# Mutating a minibinder against dihydrofolate reductase

The binder covered a surface of Pseudomonadota dihydrofolate reductase formed by two helices and neighboring loops, where hydrophobic side chains lay among lysine and arginine. All structures and binding outcomes below were predicted computationally, and none was measured.

Target sequence: MTTSSGQLTLIVATDLNNGIGINNTLPWRLPEDLAHFKRTTSGHAILMGRKTFDSIGRPLPNRRNIVITRNAGWQHDGVETAGSLQEAAALCAGAPAFIIGGAQIYAEALPLADRLIITRIAQTFDCDAFFPALDQQVWQETAREEHHSETSGLDYAFVTYERR

Starting binder sequence: MEFPPELFRNREEFREYLREVARMYYKRNKPEGYPSFEDLMEDVWLDFIARHGYEFDFGNERGEELFEIIKSVVEEVLSE

This is the structural model for those sequences.
């Protein structure tokens, strides 16, 4: 999946146990992470599963929105569709692309990804959806920015991993 | 819908909640430049659906009504 696609990055926020959500919501409120997500993805393609798009409800502005679904009849104004992750990546024509969820799409994309940008929240929350455990022999931490949110009281870090 | 009755007692309580959220994001974005309508709208919308999305059926008439309420509030905050 390298010659026809650009850098594929998974972007996600996780708790201490790799939790990413509960009942299609976030168990935390972290405005700094939303800002980070916007900065990182604006101007680029975002790839997501249909359930994630349904949760957002509208295409995100200033980004190319691509929804991965096997339902050929599904469509939404302002959204491109693809039948598979591979097809979605090919639509990006060598430009950078960000996988934004959900759990199934993260699991499918992880073996294909070049980079991970993970917000590590230093607390445990009640979650029913999880990000896959990382194989340290495959993924190397290359950057880390430690932060504290005055608004939420949470400690968190923006961590970058690259495929070895 | 005028407000989600599971979370708020009336329309005014709901709108005040949204104003507080919008003002929080306005302050947060200010060091990076003045937020556009589109920027602030995205922040408030994502904040709301991230916390309450399970409780609402987005993509229908209720979702469109919610969007219009949030739009109205964001316009108010940007004109302050």
């Amino acid at each position: 999946m390298t010659t026809s696609s650009g850098q594929l990055t998974l972007i996600v926020a996780t708790d201490l146990n790799n939790g990413i959500g509960i009942n299609n919501t976030l168990p935390w409120r972290l405005p700094e992470d939303l800002a980070h997500f916007k900065r990182t993805t604006s101007g680029h393609a975002i790839l997501m599963g249909r359930k994630t798009f349904d949760s957002i409800g509208r295409p995100l502005p200033n980004r190319r929105n691509i929804v991965i679904t096997r339902n050929a009849g599904w469509q939404h104004d302002g959204v491109e569709t693809a039948g598979s992750l591979q097809e979605a990546a090919a639509l990006c024509a060598g430009a950078p692309a960000f996988i934004i969820g959900g759990a199934q799409i993260y699991a499918e994309a992880l073996p294909l990804a070049d980079r991970l940008i993970i917000t590590r929240i230093a607390q445990t929350f009640d979650c029913d959806a999880f990000f896959p455990a990382l194989d340290q022999q495959v993924w190397q931490e290359t950057a880390r920015e430690e932060h504290h949110s005055e608004t939420s009281g949470l400690d968190y870090a923006f961590v970058t991993y690259e495929r070895r | 819908m005028e407000f989600p009755p599971e979370l708020f007692r009336n329309r005014e309580e709901f709108r005040e909640y949204l104003r507080e959220v919008a003002r929080m994001y306005y302050k947060r974005n200010k060091p990076e430049g003045y937020p556009s309508f589109e920027d602030l709208m995205e922040d408030v919308w994502l904040d709301f659906i991230a916390r309450h999305g399970y409780e609402f059926d987005f993509g229908n008439e209720r979702g469109e009504e919610l969007f219009e309420i949030i739009k109205s509030v964001v316009e108010e905050v940007l004109s302050e």

The 80-residue binder presented its second helix to this surface, with further contacts from its first and third. Each mutant was built on, and compared with, the working design, the best found up to that point. Mutations always refer to the binder.

## Mutant 1: p.Val21Trp and p.Trp45Gln

Val21, in the first helix, only grazed target Arg29. Trp45, in the second, lay against target Arg58 and hydrogen-bonded to the Ile56 backbone. The mutant's interface was predicted to bind far worse, and it was discarded. No reliable binding geometry emerged. Losing the broad indole ring was a plausible cause, although added bulk at position 21 could also have interfered.

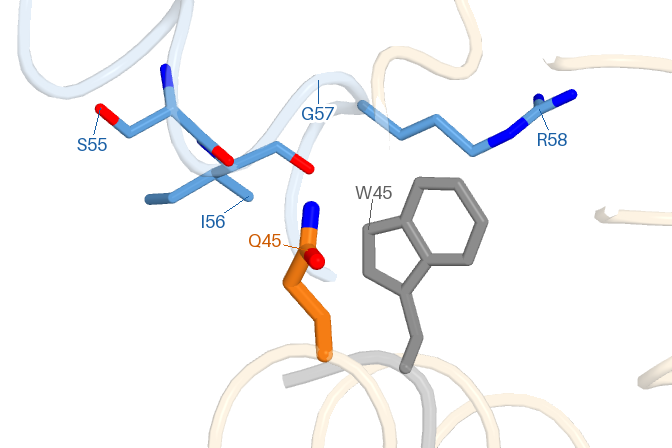
Mutation p.Trp45Gln is overlaid on the earlier pose near target Ile56 and Arg58, with the old side chain gray, the new one orange and target residues blue. Here and below, any dashes link polar atoms that lie close in one sampled model; the text follows the consensus of the predictions, so the two can differ.

## Mutant 2: p.Leu46Lys and p.Ile49Phe

In the second helix, Leu46 contacted target Leu34 and Leu60, and Ile49 contacted target Ile56. The pair was classed as strongly affinity-lowering in the prediction and was rejected. The binder could not be placed with confidence. Burying a charge among leucines was probably costly, and the larger phenylalanine may have crowded the patch.

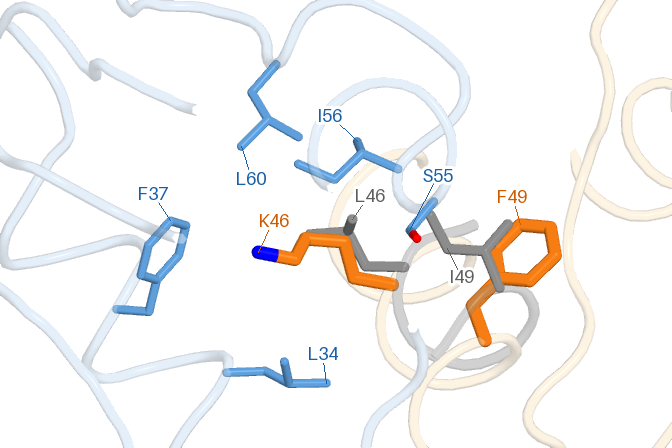
Mutations p.Leu46Lys and p.Ile49Phe are shown with target Leu34, Ile56 and Leu60.

## Mutant 3: p.Arg28Ile and p.Gly53Ser

Arg28, in the first helix, rested against target Glu32, while Gly53, in the second, scarcely reached target Thr25. This mutant was kept as the working design, with far better predicted binding.

Ile28 contacted target Pro31, and Ser53 met target Ser55 and hydrogen-bonded to the Asn24 backbone. Binder Met24 also reached target Thr151, and binder Asn29 hydrogen-bonded to target Lys38, although binder Asp39 lost its backbone bond to that lysine. A nonpolar partner for proline and a new hydroxyl could both have helped.

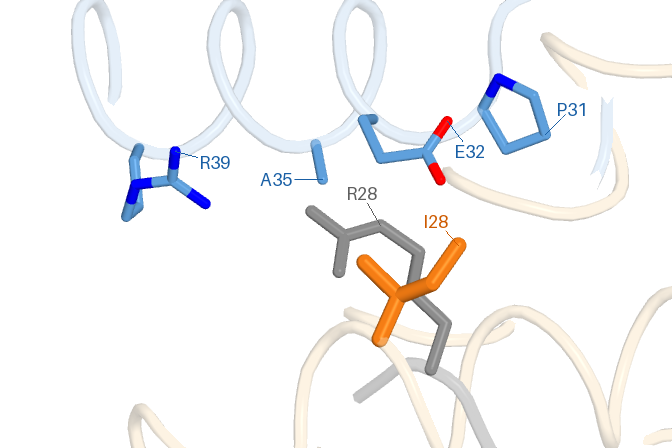
Mutation p.Arg28Ile is shown with target Pro31 and Glu32.

## Mutant 4: p.Phe58Leu and p.Phe67Tyr

Phe58, in a binder loop, brushed target Gly57, and Phe67, in the third helix, lay against target Arg58. These mutations were expected to leave the binder about as able to bind, and were not retained. Leu58 settled against the glycine and Tyr67 kept the arginine contact, suggesting that either aromatic ring served there.

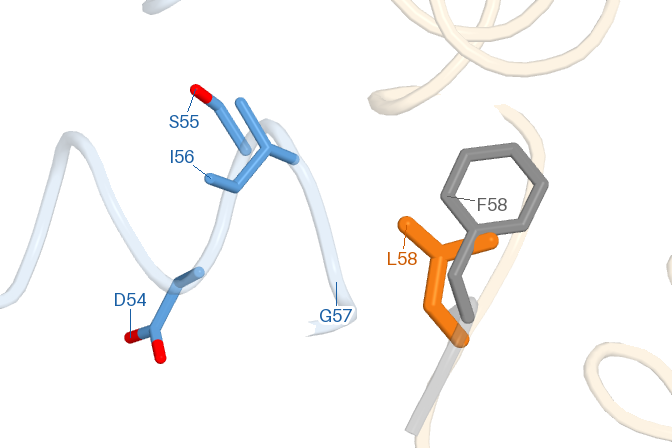
Mutation p.Phe58Leu is shown beside target Ile56 and Gly57.

## Mutant 5: p.Tyr25Phe and p.Asp47Thr

Tyr25, in the first helix, covered target Pro31 and Leu34. Asp47, in the second, formed a salt bridge with target Arg29. Calculations indicated that the pair disfavored complex formation, so it was dropped. Phe25 preserved the ring's contacts, whereas Thr47 only skimmed target Leu34. The missing salt bridge was the likelier explanation.

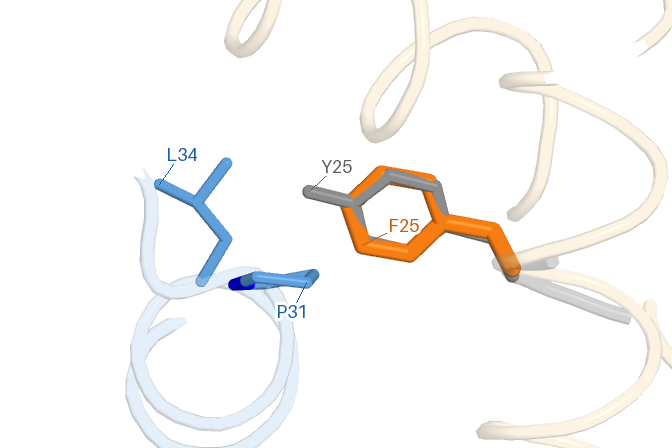
Mutation p.Tyr25Phe is shown with target Pro31 and Leu34.

## Mutant 6: p.Ile28Leu and p.Arg51Gln

Ile28 touched target Pro31, and Arg51, in the second helix, lay against the like-charged target Arg29. The modelled interface bound much as before, and the working design stood. Leu28 reached target Pro31 and Glu32, while Gln51 hydrogen-bonded to the target Trp28 backbone. Removing the apparent charge repulsion brought no evident net benefit.

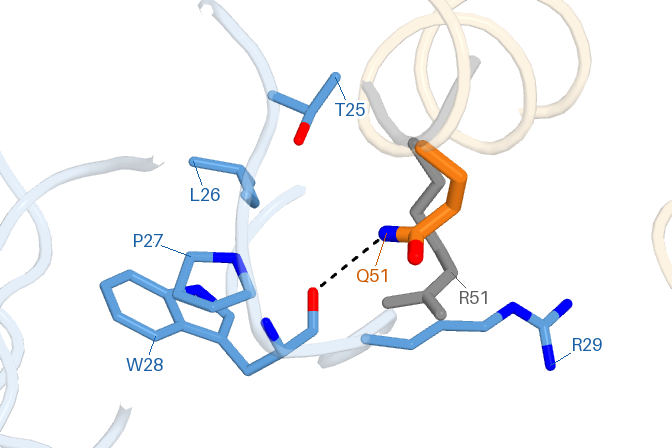
Mutation p.Arg51Gln is shown with target Trp28 and Arg29.

## Mutant 7: p.Tyr25Phe and p.Gly59Ala

Tyr25 lay over target Pro31 and Leu34, while the loop residue Gly59 had no consistent target partner. The pair was predicted to be affinity-enhancing, and this mutant became the working design.

Phe25 kept the same partners, and Ala59 still made no lasting contact. Binder Ile28 additionally reached target Glu32, and binder Asp39 regained its backbone bond to target Lys38. Phenylalanine may have suited the nonpolar site, or alanine may have stiffened the loop; neither was tested alone. The result also pointed to p.Asp47Thr as the liability in mutant 5.

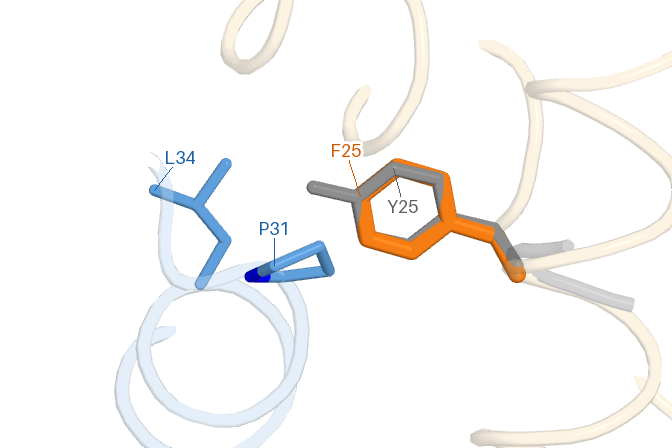
Mutation p.Tyr25Phe is shown against target Pro31 and Leu34.

## Mutant 8: p.Ala50Ser and p.Phe58Met

Ala50, in the second helix, nestled against target Leu26, and their backbones were hydrogen-bonded. Phe58 now had no persistent target contact. The prediction showed neither gain nor loss, and the mutations were set aside. Ser50 retained alanine's interactions, probably because it was similarly small, and Met58 remained unengaged.

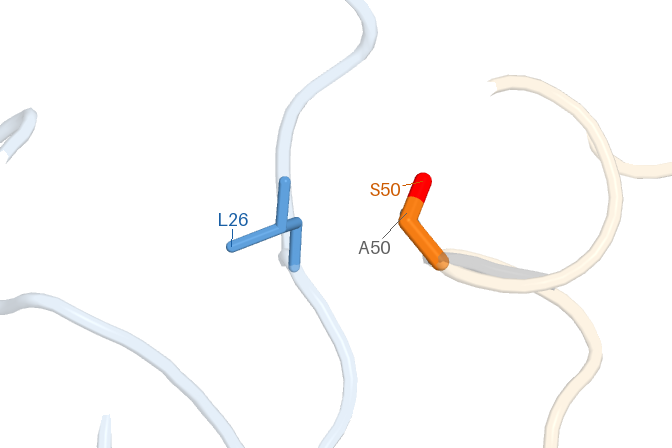
Mutation p.Ala50Ser is shown with target Leu26.

## Mutant 9: p.Glu42Ile and p.Asp43Trp

In the second helix, Glu42 contacted target Lys38, Leu60 and Pro61 and formed a salt bridge with Arg63. Asp43 paired with target Lys38. The mutant was expected to be far less able to bind and was rejected.

Ile42 kept only target Lys38 and Pro61, while Trp43 spread across Leu34, Ala35 and Lys38. Both salt bridges disappeared, as did hydrogen bonds from binder Asn29 and Asp39 to that lysine. Added hydrophobic contact apparently could not replace the charge pairing.

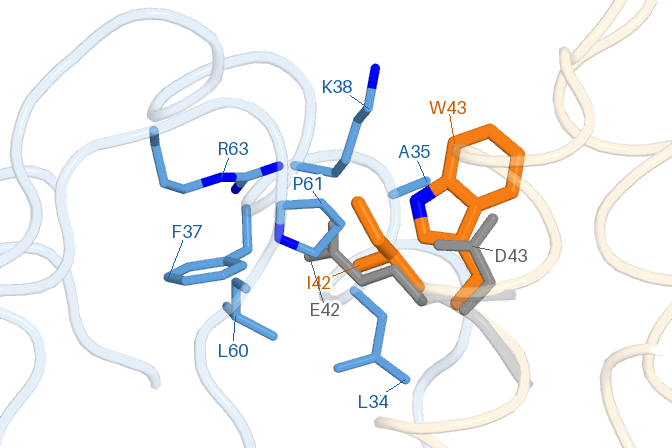
Mutations p.Glu42Ile and p.Asp43Trp are shown with target Leu34, Lys38, Pro61 and Arg63.

## Mutant 10: p.Leu46Met and p.Asp47Gln

Leu46 sat among target Leu34, Ile56 and Leu60, and Asp47 paired with target Arg29. Complex formation was calculated to be less favorable, and neither mutation was kept. Met46 reached the same hydrophobic partners, but Gln47 exchanged the salt bridge for contact with target Leu34. As in mutant 5, losing the acid was the likely cost.

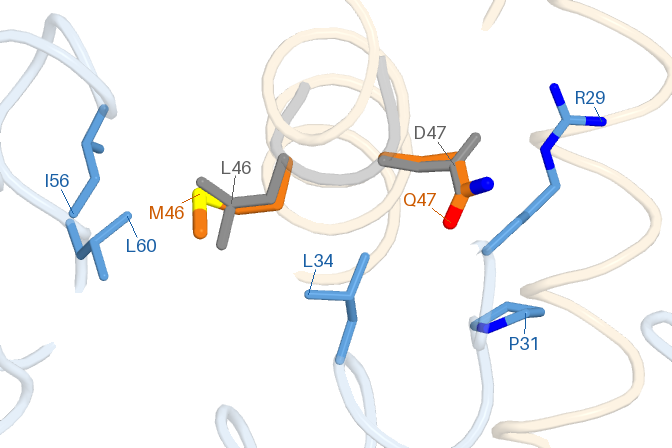
Mutations p.Leu46Met and p.Asp47Gln are shown with target Arg29, Leu34, Ile56 and Leu60.

## Mutant 11: p.Glu42Ala and p.Trp45Arg

Glu42 bridged to target Arg63 across Lys38, Leu60 and Pro61, while Trp45 engaged target Arg58 and the Ile56 backbone. The interface was predicted to bind far worse, and the mutant was discarded.

Ala42 reached only target Pro61, and binder Asp39 lost its bonds to target Lys38. Arg45 reproduced tryptophan's contacts but placed a positive charge beside target Arg58. Both mutations probably weakened the charge match with this basic region.

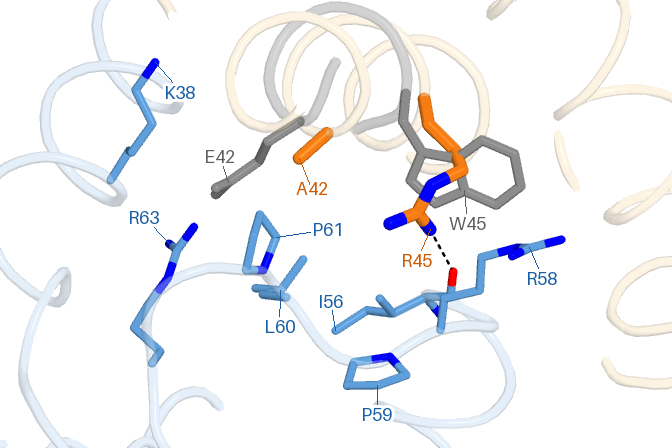
Mutations p.Glu42Ala and p.Trp45Arg are shown with target Ile56, Arg58, Pro61 and Arg63.

## Mutant 12: p.Met24Lys and p.Leu46Phe

Met24, in the first helix, touched target Pro31 and Thr151, and Leu46 contacted target Leu34, Ile56 and Leu60. The pair was computed to be strongly affinity-lowering and was dropped. Lys24 held no stable contact, and Phe46 traded target Leu60 for Phe37. Binder Tyr54 also left target Thr25. Lost nonpolar contact at position 24, excess bulk at position 46, or both could have been responsible.

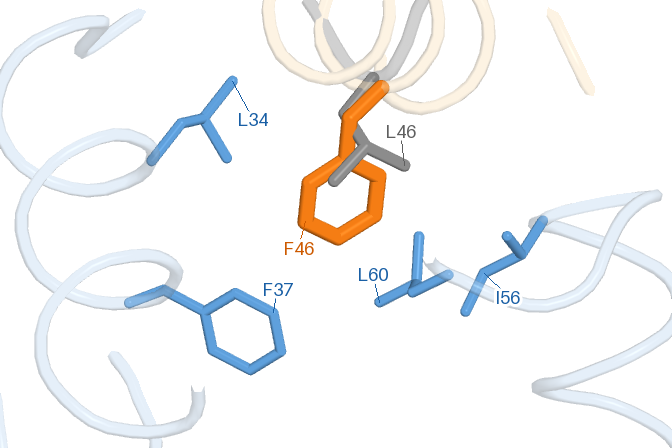
Mutation p.Leu46Phe is shown with target Leu34, Phe37, Ile56 and Leu60.

## Mutant 13: p.Ala50Ser and p.Arg51Ser

Ala50 contacted target Leu26 and bonded to its backbone, while Arg51 adjoined target Arg29. Predicted binding neither rose nor fell appreciably, and the working design was unchanged. Ser50 stayed against the leucine without the backbone bond, and Ser51 hardly reached the arginine. Together with mutant 6, this suggested that position 51 contributed little.

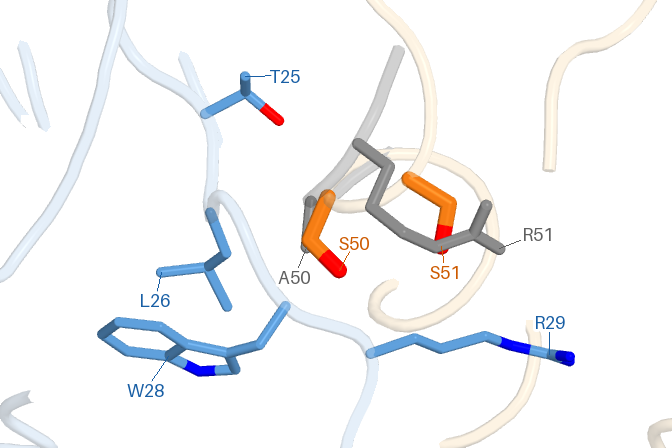
Mutations p.Ala50Ser and p.Arg51Ser are shown with target Leu26 and Arg29.

## Mutant 14: p.Asn29Leu and p.Tyr54Asn

Asn29, in the first helix, hydrogen-bonded to target Lys38, and Tyr54, in the second, leaned on target Thr25. The mutant was expected to be less able to bind and was not retained. Leu29, unable to form that hydrogen bond, merely brushed target Ala35 and Lys38. Asn54 still touched the threonine, though its smaller surface may have added to the loss.

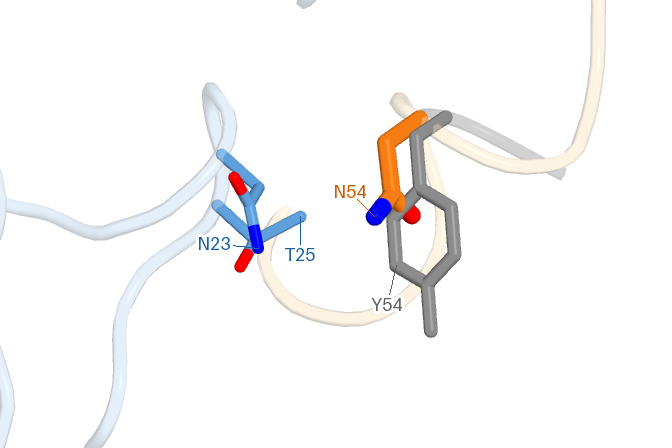
Mutation p.Tyr54Asn is shown with target Asn23 and Thr25.

## Mutant 15: p.Met24Ser and p.Ala50Asp

Met24 contacted target Pro31 and Thr151, and Ala50 sat against target Leu26. Calculations indicated that the pair strongly disfavored complex formation, and it was rejected. Ser24 lost methionine's contacts, as lysine had in mutant 12. Asp50 kept the leucine contact and backbone bond, but shielding a carboxylate from water there may have been costly.

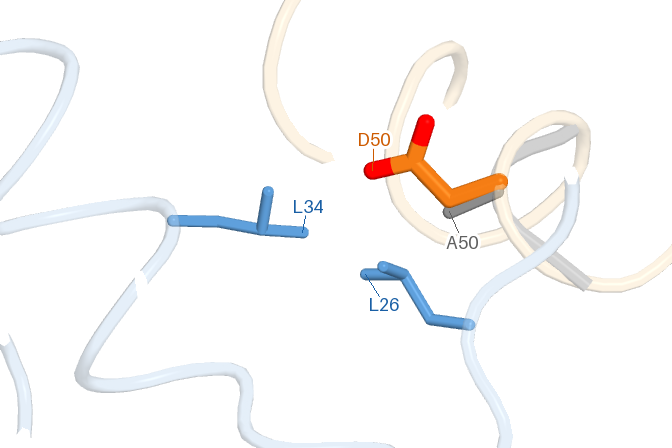
Mutation p.Ala50Asp is shown with target Leu26 and Leu34.

## The resulting design

Mutant 7 was the best design overall, carrying p.Tyr25Phe, p.Arg28Ile, p.Gly53Ser and p.Gly59Ala. It had a confidently modelled interface and was predicted to bind far better than the starting binder, although the Ser53 contacts seen in mutant 3 were no longer evident.

Final binder sequence: MEFPPELFRNREEFREYLREVARMFYKINKPEGYPSFEDLMEDVWLDFIARHSYEFDFANERGEELFEIIKSVVEEVLSE

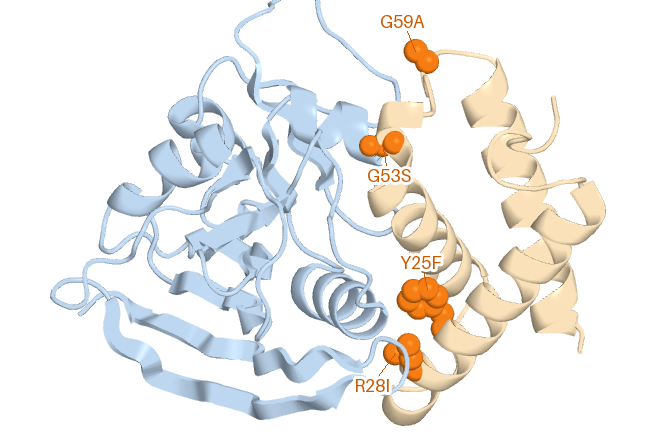
The final complex is shown with the target pale blue, the binder pale orange and the side chains that differ from the start as orange spheres.

## What the predictions favored

Because mutations came in pairs, preferences at single positions remained inferences. The predictions favored a hydrophobic center, with binder Leu46 and Ile49 on the patch formed by target Leu34, Ile56 and Leu60, and binder Trp45 against target Arg58. Nonpolar binder residues at 24, 25 and 28 suited target Pro31, and alanine or serine at 50 suited target Leu26.

Around this center, they favored acids at binder positions 42, 43 and 47, facing target Arg63, Lys38 and Arg29 respectively, with a hydrogen-bonding side chain at 29 for target Lys38. Binder positions 51 and 58 tolerated varied side chains, and 67 accepted phenylalanine or tyrosine.

The predictions argued against neutralizing those acids, even for extra hydrophobic contact, and against replacing Trp45 or Met24 with polar residues. A charge at 46 or 50, or an aromatic ring at 46 or 49, appeared only in mutants with far weaker predicted binding.